User: How can an antibody grip a helical surface crowded with charged and polar side chains, when water already suits them so well? The target is the HTH-type transcriptional regulator SarZ from Bacillaceae.

Target: MEDQHLNYHSYLNLLRGALKVVEEDWQSAANDLGITQAEQHILWILFMEKKATMSKIAELGLWDLSTVMQIIKRLKSKQLVKTEKNENDLRVSYVTLTEKGAEIRKASSEKDHRFLQFIEHYGRSNQEFLEDFHSFLQTANSRFHGENFVRWVEKTSDFSKQ

Starting antibody Fv: VH: QVQLQESGPGLVKPSETLSLTCSVSGASISKYYWIWIRQPAGKGLEWIGRFYYDEDPNYNPSLRSRVTMSVDTSKNQFSLKLTSVTAADTAVYYCARDNWSIVSYSKIDYWGQGTLVTVSS VL: DIQMTQSPATLSASVGDRVSITCRASQSIGQRLAWYQQKPGKAPKLLIYKASSLQSGVPSRFSGSGSGSEFTLTISSLQPDDFAIYYCQQYYKNLFTFGQGTKVEIK

The two are predicted to dock like this:
Amino acid sequence: MEDQHLNYHSYLNLLRGALKVVEEDWQSAANDLGITQAEQHILWILFMEKKATMSKIAELGLWDLSTVMQIIKRLKSKQLVKTEKNENDLRVSYVTLTEKGAEIRKASSEKDHRFLQFIEHYGRSNQEFLEDFHSFLQTANSRFHGENFVRWVEKTSDFSKQ
Amino acid sequence: QVQLQESGPGLVKPSETLSLTCSVSGASISKYYWIWIRQPAGKGLEWIGRFYYDEDPNYNPSLRSRVTMSVDTSKNQFSLKLTSVTAADTAVYYCARDNWSIVSYSKIDYWGQGTLVTVSS
Amino acid sequence: DIQMTQSPATLSASVGDRVSITCRASQSIGQRLAWYQQKPGKAPKLLIYKASSLQSGVPSRFSGSGSGSEFTLTISSLQPDDFAIYYCQQYYKNLFTFGQGTKVEIK
């Protein structure tokens, strides 16, 4: 443990640096659209799921339920989502995109992301590494967030129509 | 809908240069990886090289000193040149698309029909 | 330098049989393997990518398995249309290497 501390800090600082670029790209895209990064992420989840309960959104977005409820409240006030009761069980509410919400989600898909551009270019000469890195990320996410989350990410990975 | 078609001379003299072009329709050449593969009569498949339009190609080490691949994005075409050919270079030559992604890995999903090139003295 | 060895070189079977073709890599390649079918006078056709993923439009009787250094293509119920030569192909370390092929003959 002791003889690994310097290498450990290097990994954590470099991972934090890379994630900061990803977060800044998402935040910049969201700012251009008049929404927060978390609101943007929920619009994408709803696009992929068509409709979802708040519990499902929390599961897929890796948030607690109370956080999702606050974000949905803001999205409703912006007229980007709507809620509807399950006809067969009024205790269950679903969230769906409005037409305006779908337009904002589509506009989000057209924003440039510096980190994705970097990965695309880097991967041309380093495809083996990116394949192994993706596999590593799947393993880590399964360990910490569960198999259902990883299966959902894989199921929704077709970007041919984004 | 994606179609690839090889073209070029079917007969090449020893010591000369084999030159082939692949015409691509239904996909932008700048969006995918592209491959040349050859197959001598009655034998297996041999990879020649792979490239992305704005990157240096990766070549089969056994052919690297004799191979050049190039692209003309305005015509949506890519090309192969193989210098100093011998009878051992007689084969059917295929062009193909590598639809690589980090999720699917490499997959060579579209192939041309192949063109026979004979090296004869 | 990664060598790919297929076995058997030739396989004779009857319509309806379950047949398997094995491909071995000289070192671990993860899941970096694809399977192709080639009929006389035709270009190869992709069957399986990433060791086990079925290409669109390929019949479900074809399946791939394995990882690391040993891989298997299985045809669960051989059909007359499956008479062909089958190739495995790896792409580890930017090298594309094909196996020598397996000819499947229907009795």

Reply: It has to replace the displaced water with suitable polar partners while covering whatever nonpolar surface is available. All structures and binding effects here are inferred by computation, not observed. Numbering runs sequentially along each chain, and each trial is compared with the template, the best design so far.

User: What happens with heavy-chain W100D and V103H?

Reply: A predicted loss, so the starting design remains the template. Trp100 lies against the target's Gln127, Leu130 and Glu131 and hydrogen-bonds to Glu131, while Val103 only grazes the target. The variant cannot be placed reliably, but trading a broad ring for an acid near Glu131 is a plausible cause.

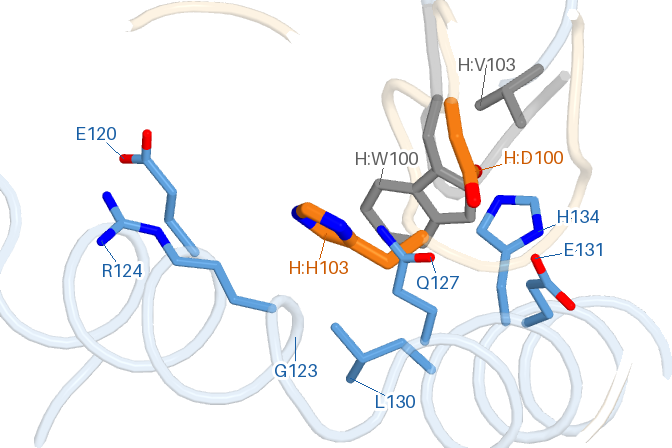
Heavy-chain W100D and V103H overlaid on the template's pose near Gln127, Leu130 and Glu131, with old side chains gray, new ones orange and target residues blue. Throughout, dashed lines are the polar contacts of just the one model drawn; the discussion ignores those that don't recur across predictions.

User: And heavy-chain I102P with light-chain Q31I?

Reply: Predicted affinity is higher, and both changes enter the template. Pro102 keeps isoleucine's contact with target Leu130 but gives up His134. Position 31 has no lasting contact either way, and light-chain Tyr92 loses its hydrogen bond to Glu128. These contacts don't explain the gain, though proline might steady the loop.

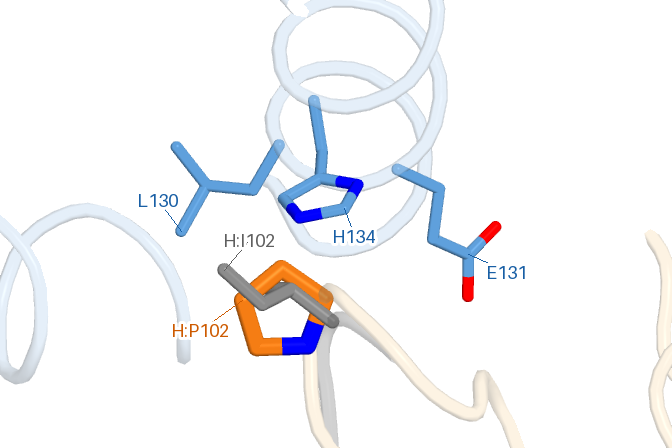
Heavy-chain I102P beside target Leu130, Glu131 and His134.

User: What about heavy-chain R50K and W100N?

Reply: The calculation strongly disfavors them. In the template, Arg50 hydrogen-bonds to target Gln127, which Trp100 also touches. No dependable pose emerges, but shorter lysine and much smaller asparagine could weaken both holds on that glutamine.

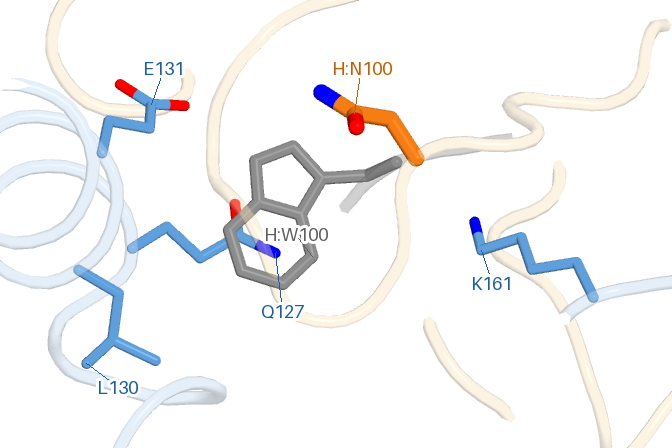
Heavy-chain W100N overlaid on the template's pose near target Gln127, Leu130 and Glu131.

User: Suppose heavy-chain W100N comes with light-chain R32N?

Reply: That is a large predicted loss, again with an uncertain pose. Arg32 forms salt bridges with target Glu131 and Asp132, which neutral asparagine cannot do. Since the tryptophan also goes, Glu131 probably loses two partners at once.

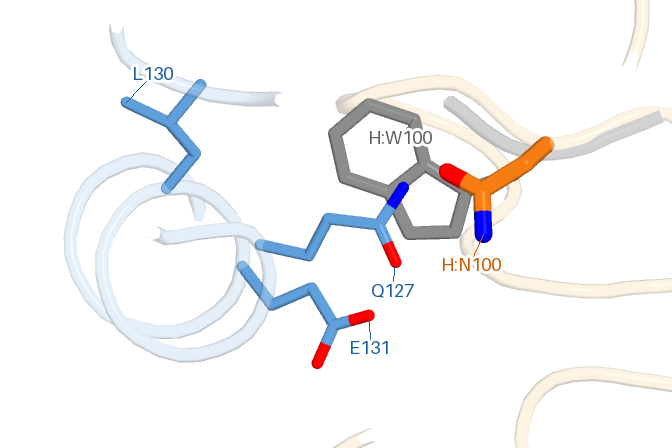
Heavy-chain W100N superimposed on the template's pose, with target Gln127, Leu130 and Glu131.

User: How do heavy-chain Y33F and light-chain K93N fare?

Reply: They are predicted to boost binding and are carried forward. Without the hydroxyl, position 33 loses its hydrogen bond to target Gln127, but the ring now rests against both Gln127 and Arg124. Asn93 only brushes Glu128, where Lys93 makes a backbone hydrogen bond. Broader ring contact may outweigh the lost bonds, though neither change is tested alone.

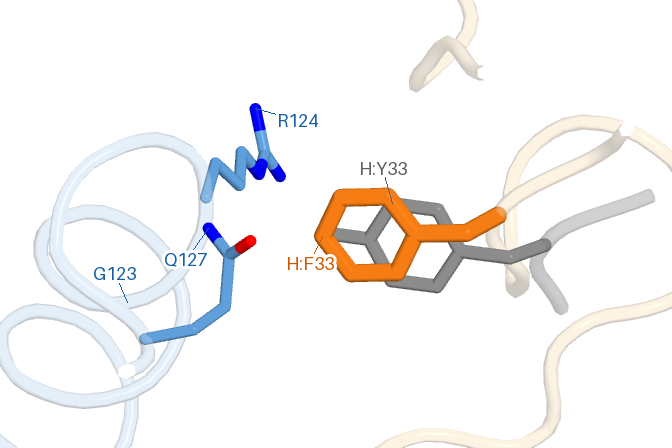
Heavy-chain Y33F near target Arg124 and Gln127.

User: What do heavy-chain F33Y, Y52Q and P102I do?

Reply: Predicted affinity is much lower. The two reversions restore the Gln127 hydrogen bond and His134 contact, but Tyr33 no longer covers target Arg124, and Gln52 hardly reaches it. Heavy-chain Asp54 also loses its salt bridge to Arg124, and Trp100 loses Leu130. Uncovering the arginine may be costly, since its flat charged group suits aromatic neighbors.

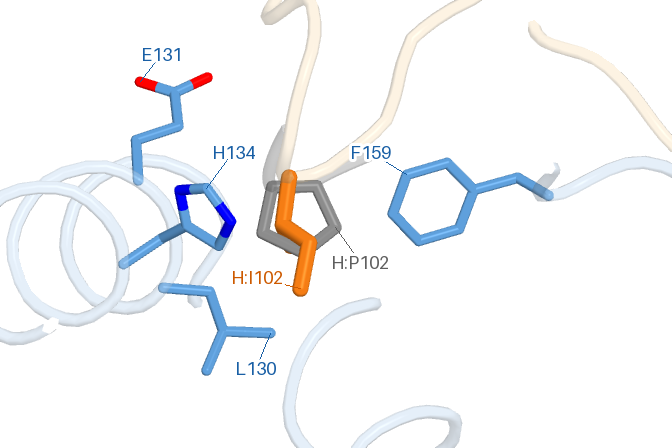
Heavy-chain P102I with target Leu130, Glu131 and His134.

User: And heavy-chain R50L with P102F?

Reply: The pair is inferior by the score. Phe102 reaches target Ile119 and His134 as well as Leu130, but Leu50 cannot reproduce arginine's hydrogen bond and scarcely meets Gln127. The extra nonpolar contact may not repay that lost bond.

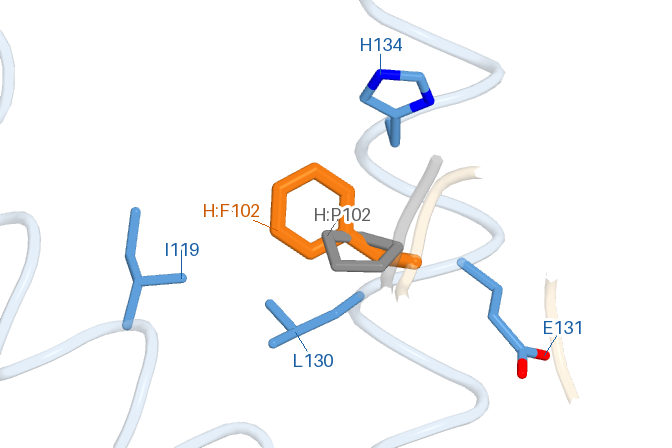
Heavy-chain P102F among target Ile119, Leu130 and His134.

User: What comes of heavy-chain W100T and S106R?

Reply: They are predicted to diminish binding sharply. Ser106 only skims target Glu131, and arginine could in principle pair with that acid, but no trustworthy pose supports this. Threonine is probably too small to span Gln127, Leu130 and Glu131 as tryptophan does.

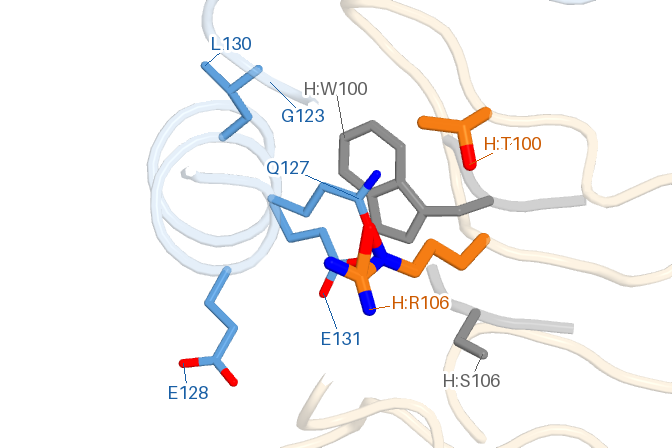
Heavy-chain W100T and S106R near target Gln127, Leu130 and Glu131.

User: How about heavy-chain E55K with light-chain Y91K and L95P?

Reply: The calculation favors them, and all three join the template. Lys55 lies against target Arg124 as glutamate does, Lys91 gives up tyrosine's contact with Glu131, and position 95 stays out of steady contact. On the heavy chain, Asp54 loses its salt bridge, while Tyr52 gains a hydrogen bond to Arg124 and Tyr105 both touches and hydrogen-bonds to His134. The benefit may therefore be indirect, coming through those tyrosines.

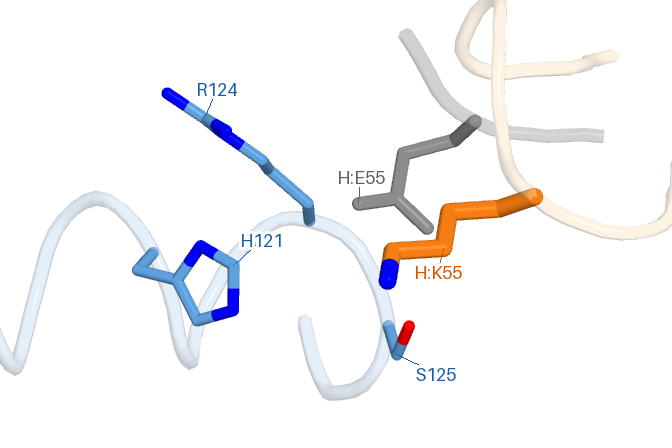
Heavy-chain E55K near target His121, Arg124 and Ser125.

User: What about heavy-chain F33L and light-chain R32A?

Reply: A large predicted loss, with no reliable placement. Leucine lacks the flat ring that meets target Arg124 and Gln127, and alanine cannot form salt bridges with Glu131 and Asp132. Either could be responsible.

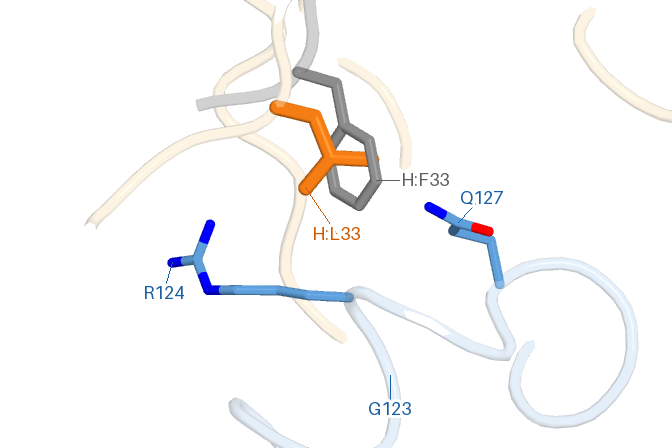
Heavy-chain F33L beside target Arg124 and Gln127.

User: And heavy-chain F33L and S101N with light-chain R32F?

Reply: This set is far inferior by the score, and its pose is unresolved. Ser101 has only a glancing contact with target Lys161. Phe32 offers bulk without charge, which should suit Glu131 and Asp132 poorly, but the repeated F33L keeps the cause ambiguous.

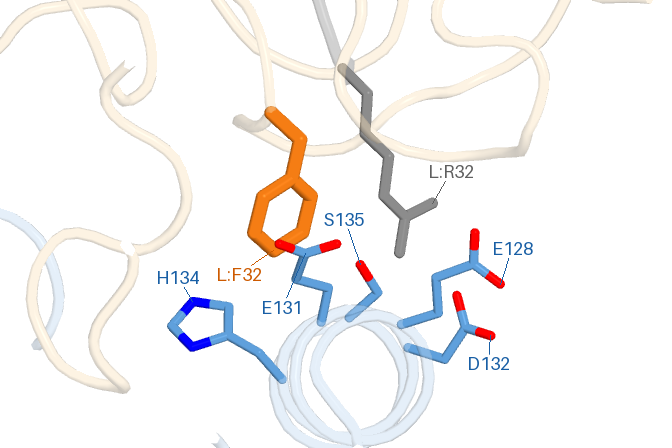
Light-chain R32F near target Glu128, Glu131 and Asp132.

User: What happens with heavy-chain S30T and light-chain I29V and Y92K?

Reply: A predicted gain, so the template takes all three. Positions 30 and 29 make no persistent target contact before or after. Lys92 just reaches Glu128, where tyrosine has no steady contact. Attraction to this acidic patch might help, but the contacts explain little.

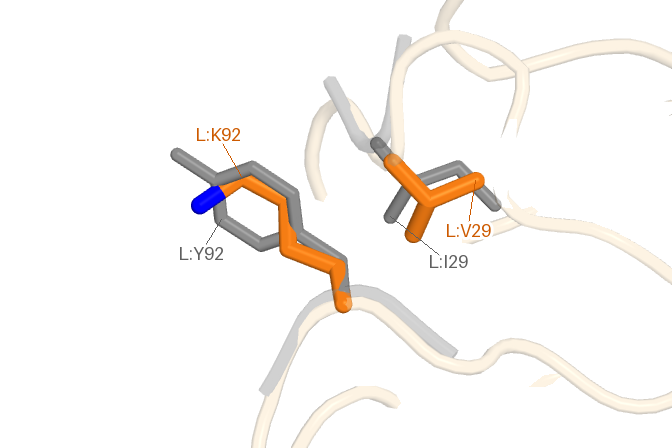
Light-chain Y92K and I29V, with no target residue close enough to be drawn.

User: How does heavy-chain Y52R do alongside light-chain R32V?

Reply: Predicted affinity falls steeply. Arg52 still touches target Arg124 but replaces tyrosine's hydrogen bond with a nearby like charge. Val32 barely reaches Glu131, losing both salt bridges and a hydrogen bond to the Glu128 backbone. Salt bridges from heavy-chain Asp54 to Arg124 and light-chain Lys92 to Asp132 appear, apparently without compensating.

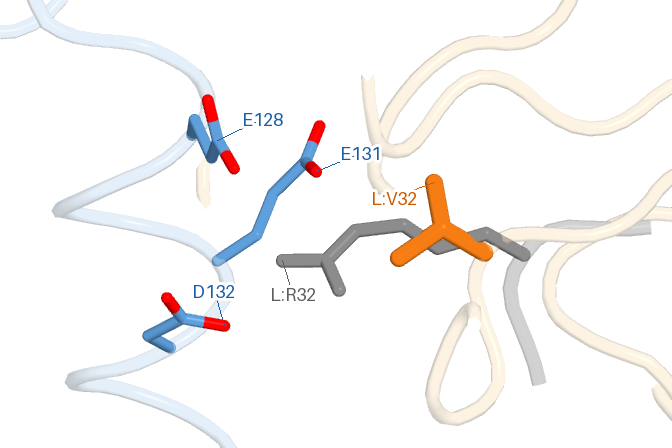
Light-chain R32V with target Glu128, Glu131 and Asp132.

User: And heavy-chain Y52I and N58S with light-chain K92Y?

Reply: They are disfavored by the calculation. Ile52 retains contact with target Arg124 but not the hydrogen bond, and positions 58 and 92 lose faint contacts with Gln127 and Glu128. Other heavy-chain contacts shift: Tyr53 gains a backbone hydrogen bond to Arg124, Lys55 leaves Arg124 to bond with Ser125, and Val103 replaces Tyr105 against His134. Losing both tyrosines' interactions may outweigh these additions.

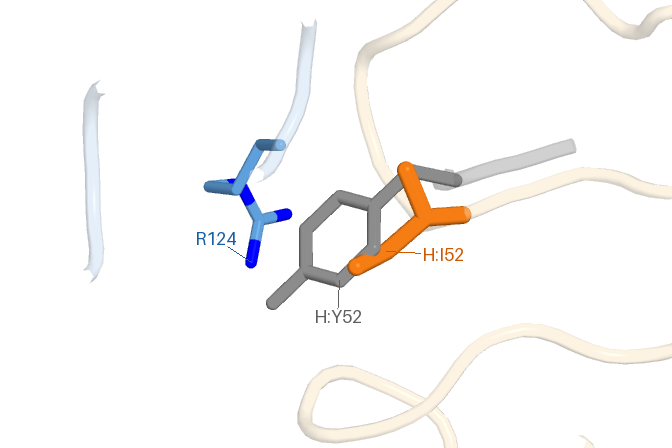
Heavy-chain Y52I beside target Arg124.

User: What about heavy-chain F33L, Y105K and S106F?

Reply: Binding is predicted to diminish greatly, and the pose is uncertain. Tyr105 lies against target Glu131 and His134, hydrogen-bonding to the former's backbone and to the histidine. Lysine is unlikely to match that fit. Losing Phe33's ring or enlarging Ser106, which only grazes Glu131, could also contribute.

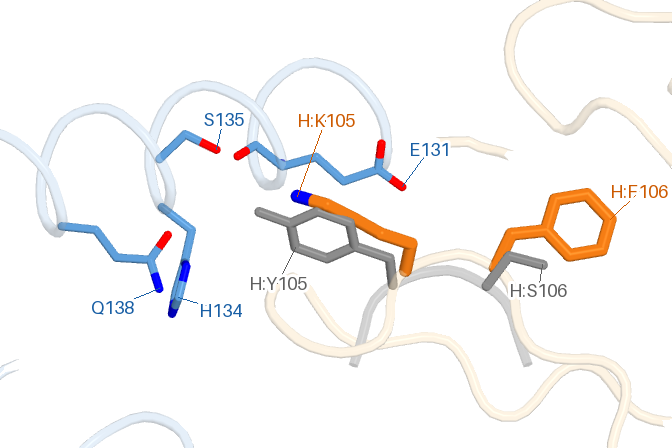
Heavy-chain Y105K and S106F near target Glu131, His134 and Ser135.

User: Which design comes out best, and what does this target want?

Reply: The best carries heavy-chain S30T, Y33F, E55K and I102P, and light-chain I29V, Q31I, Y91K, Y92K, K93N and L95P. Its predicted affinity is far higher than the starting design's, with moderate confidence in the modelled interface.

Final design: VH: QVQLQESGPGLVKPSETLSLTCSVSGASITKYFWIWIRQPAGKGLEWIGRFYYDKDPNYNPSLRSRVTMSVDTSKNQFSLKLTSVTAADTAVYYCARDNWSPVSYSKIDYWGQGTLVTVSS VL: DIQMTQSPATLSASVGDRVSITCRASQSVGIRLAWYQQKPGKAPKLLIYKASSLQSGVPSRFSGSGSGSEFTLTISSLQPDDFAIYYCQQKKNNPFTFGQGTKVEIK

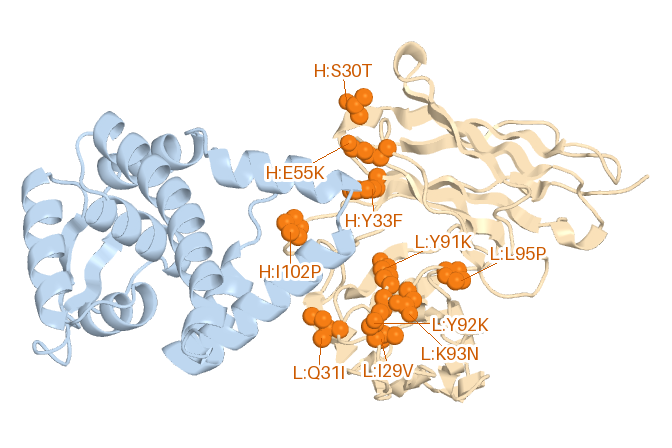
The final complex, with the target pale blue, the binder pale orange and side chains that differ from the start as orange spheres.

The predictions favor aromatic rings along the helical surface, backed by well-placed polar partners. On the heavy chain, that means Trp100 across target Gly123, Gln127, Leu130 and Glu131, Phe33 against Arg124 and Gln127, and hydrogen-bonding tyrosines at 52 for Arg124 and at 105 for Glu131 and His134. Arg50 supplies a hydrogen bond to Gln127, and compact Pro102 meets Ile119 and Leu130. On the light chain, positive charges face the target's acids: Arg32 pairs with Glu131 and Asp132, and Lys50 with Glu154.

The predictions disfavor designs that shrink heavy-chain Trp100, put leucine at 33, or replace Arg50, Tyr52 or Tyr105, as well as those that remove the charge of light-chain Arg32. Because the changes always come in groups, each position's role remains an inference.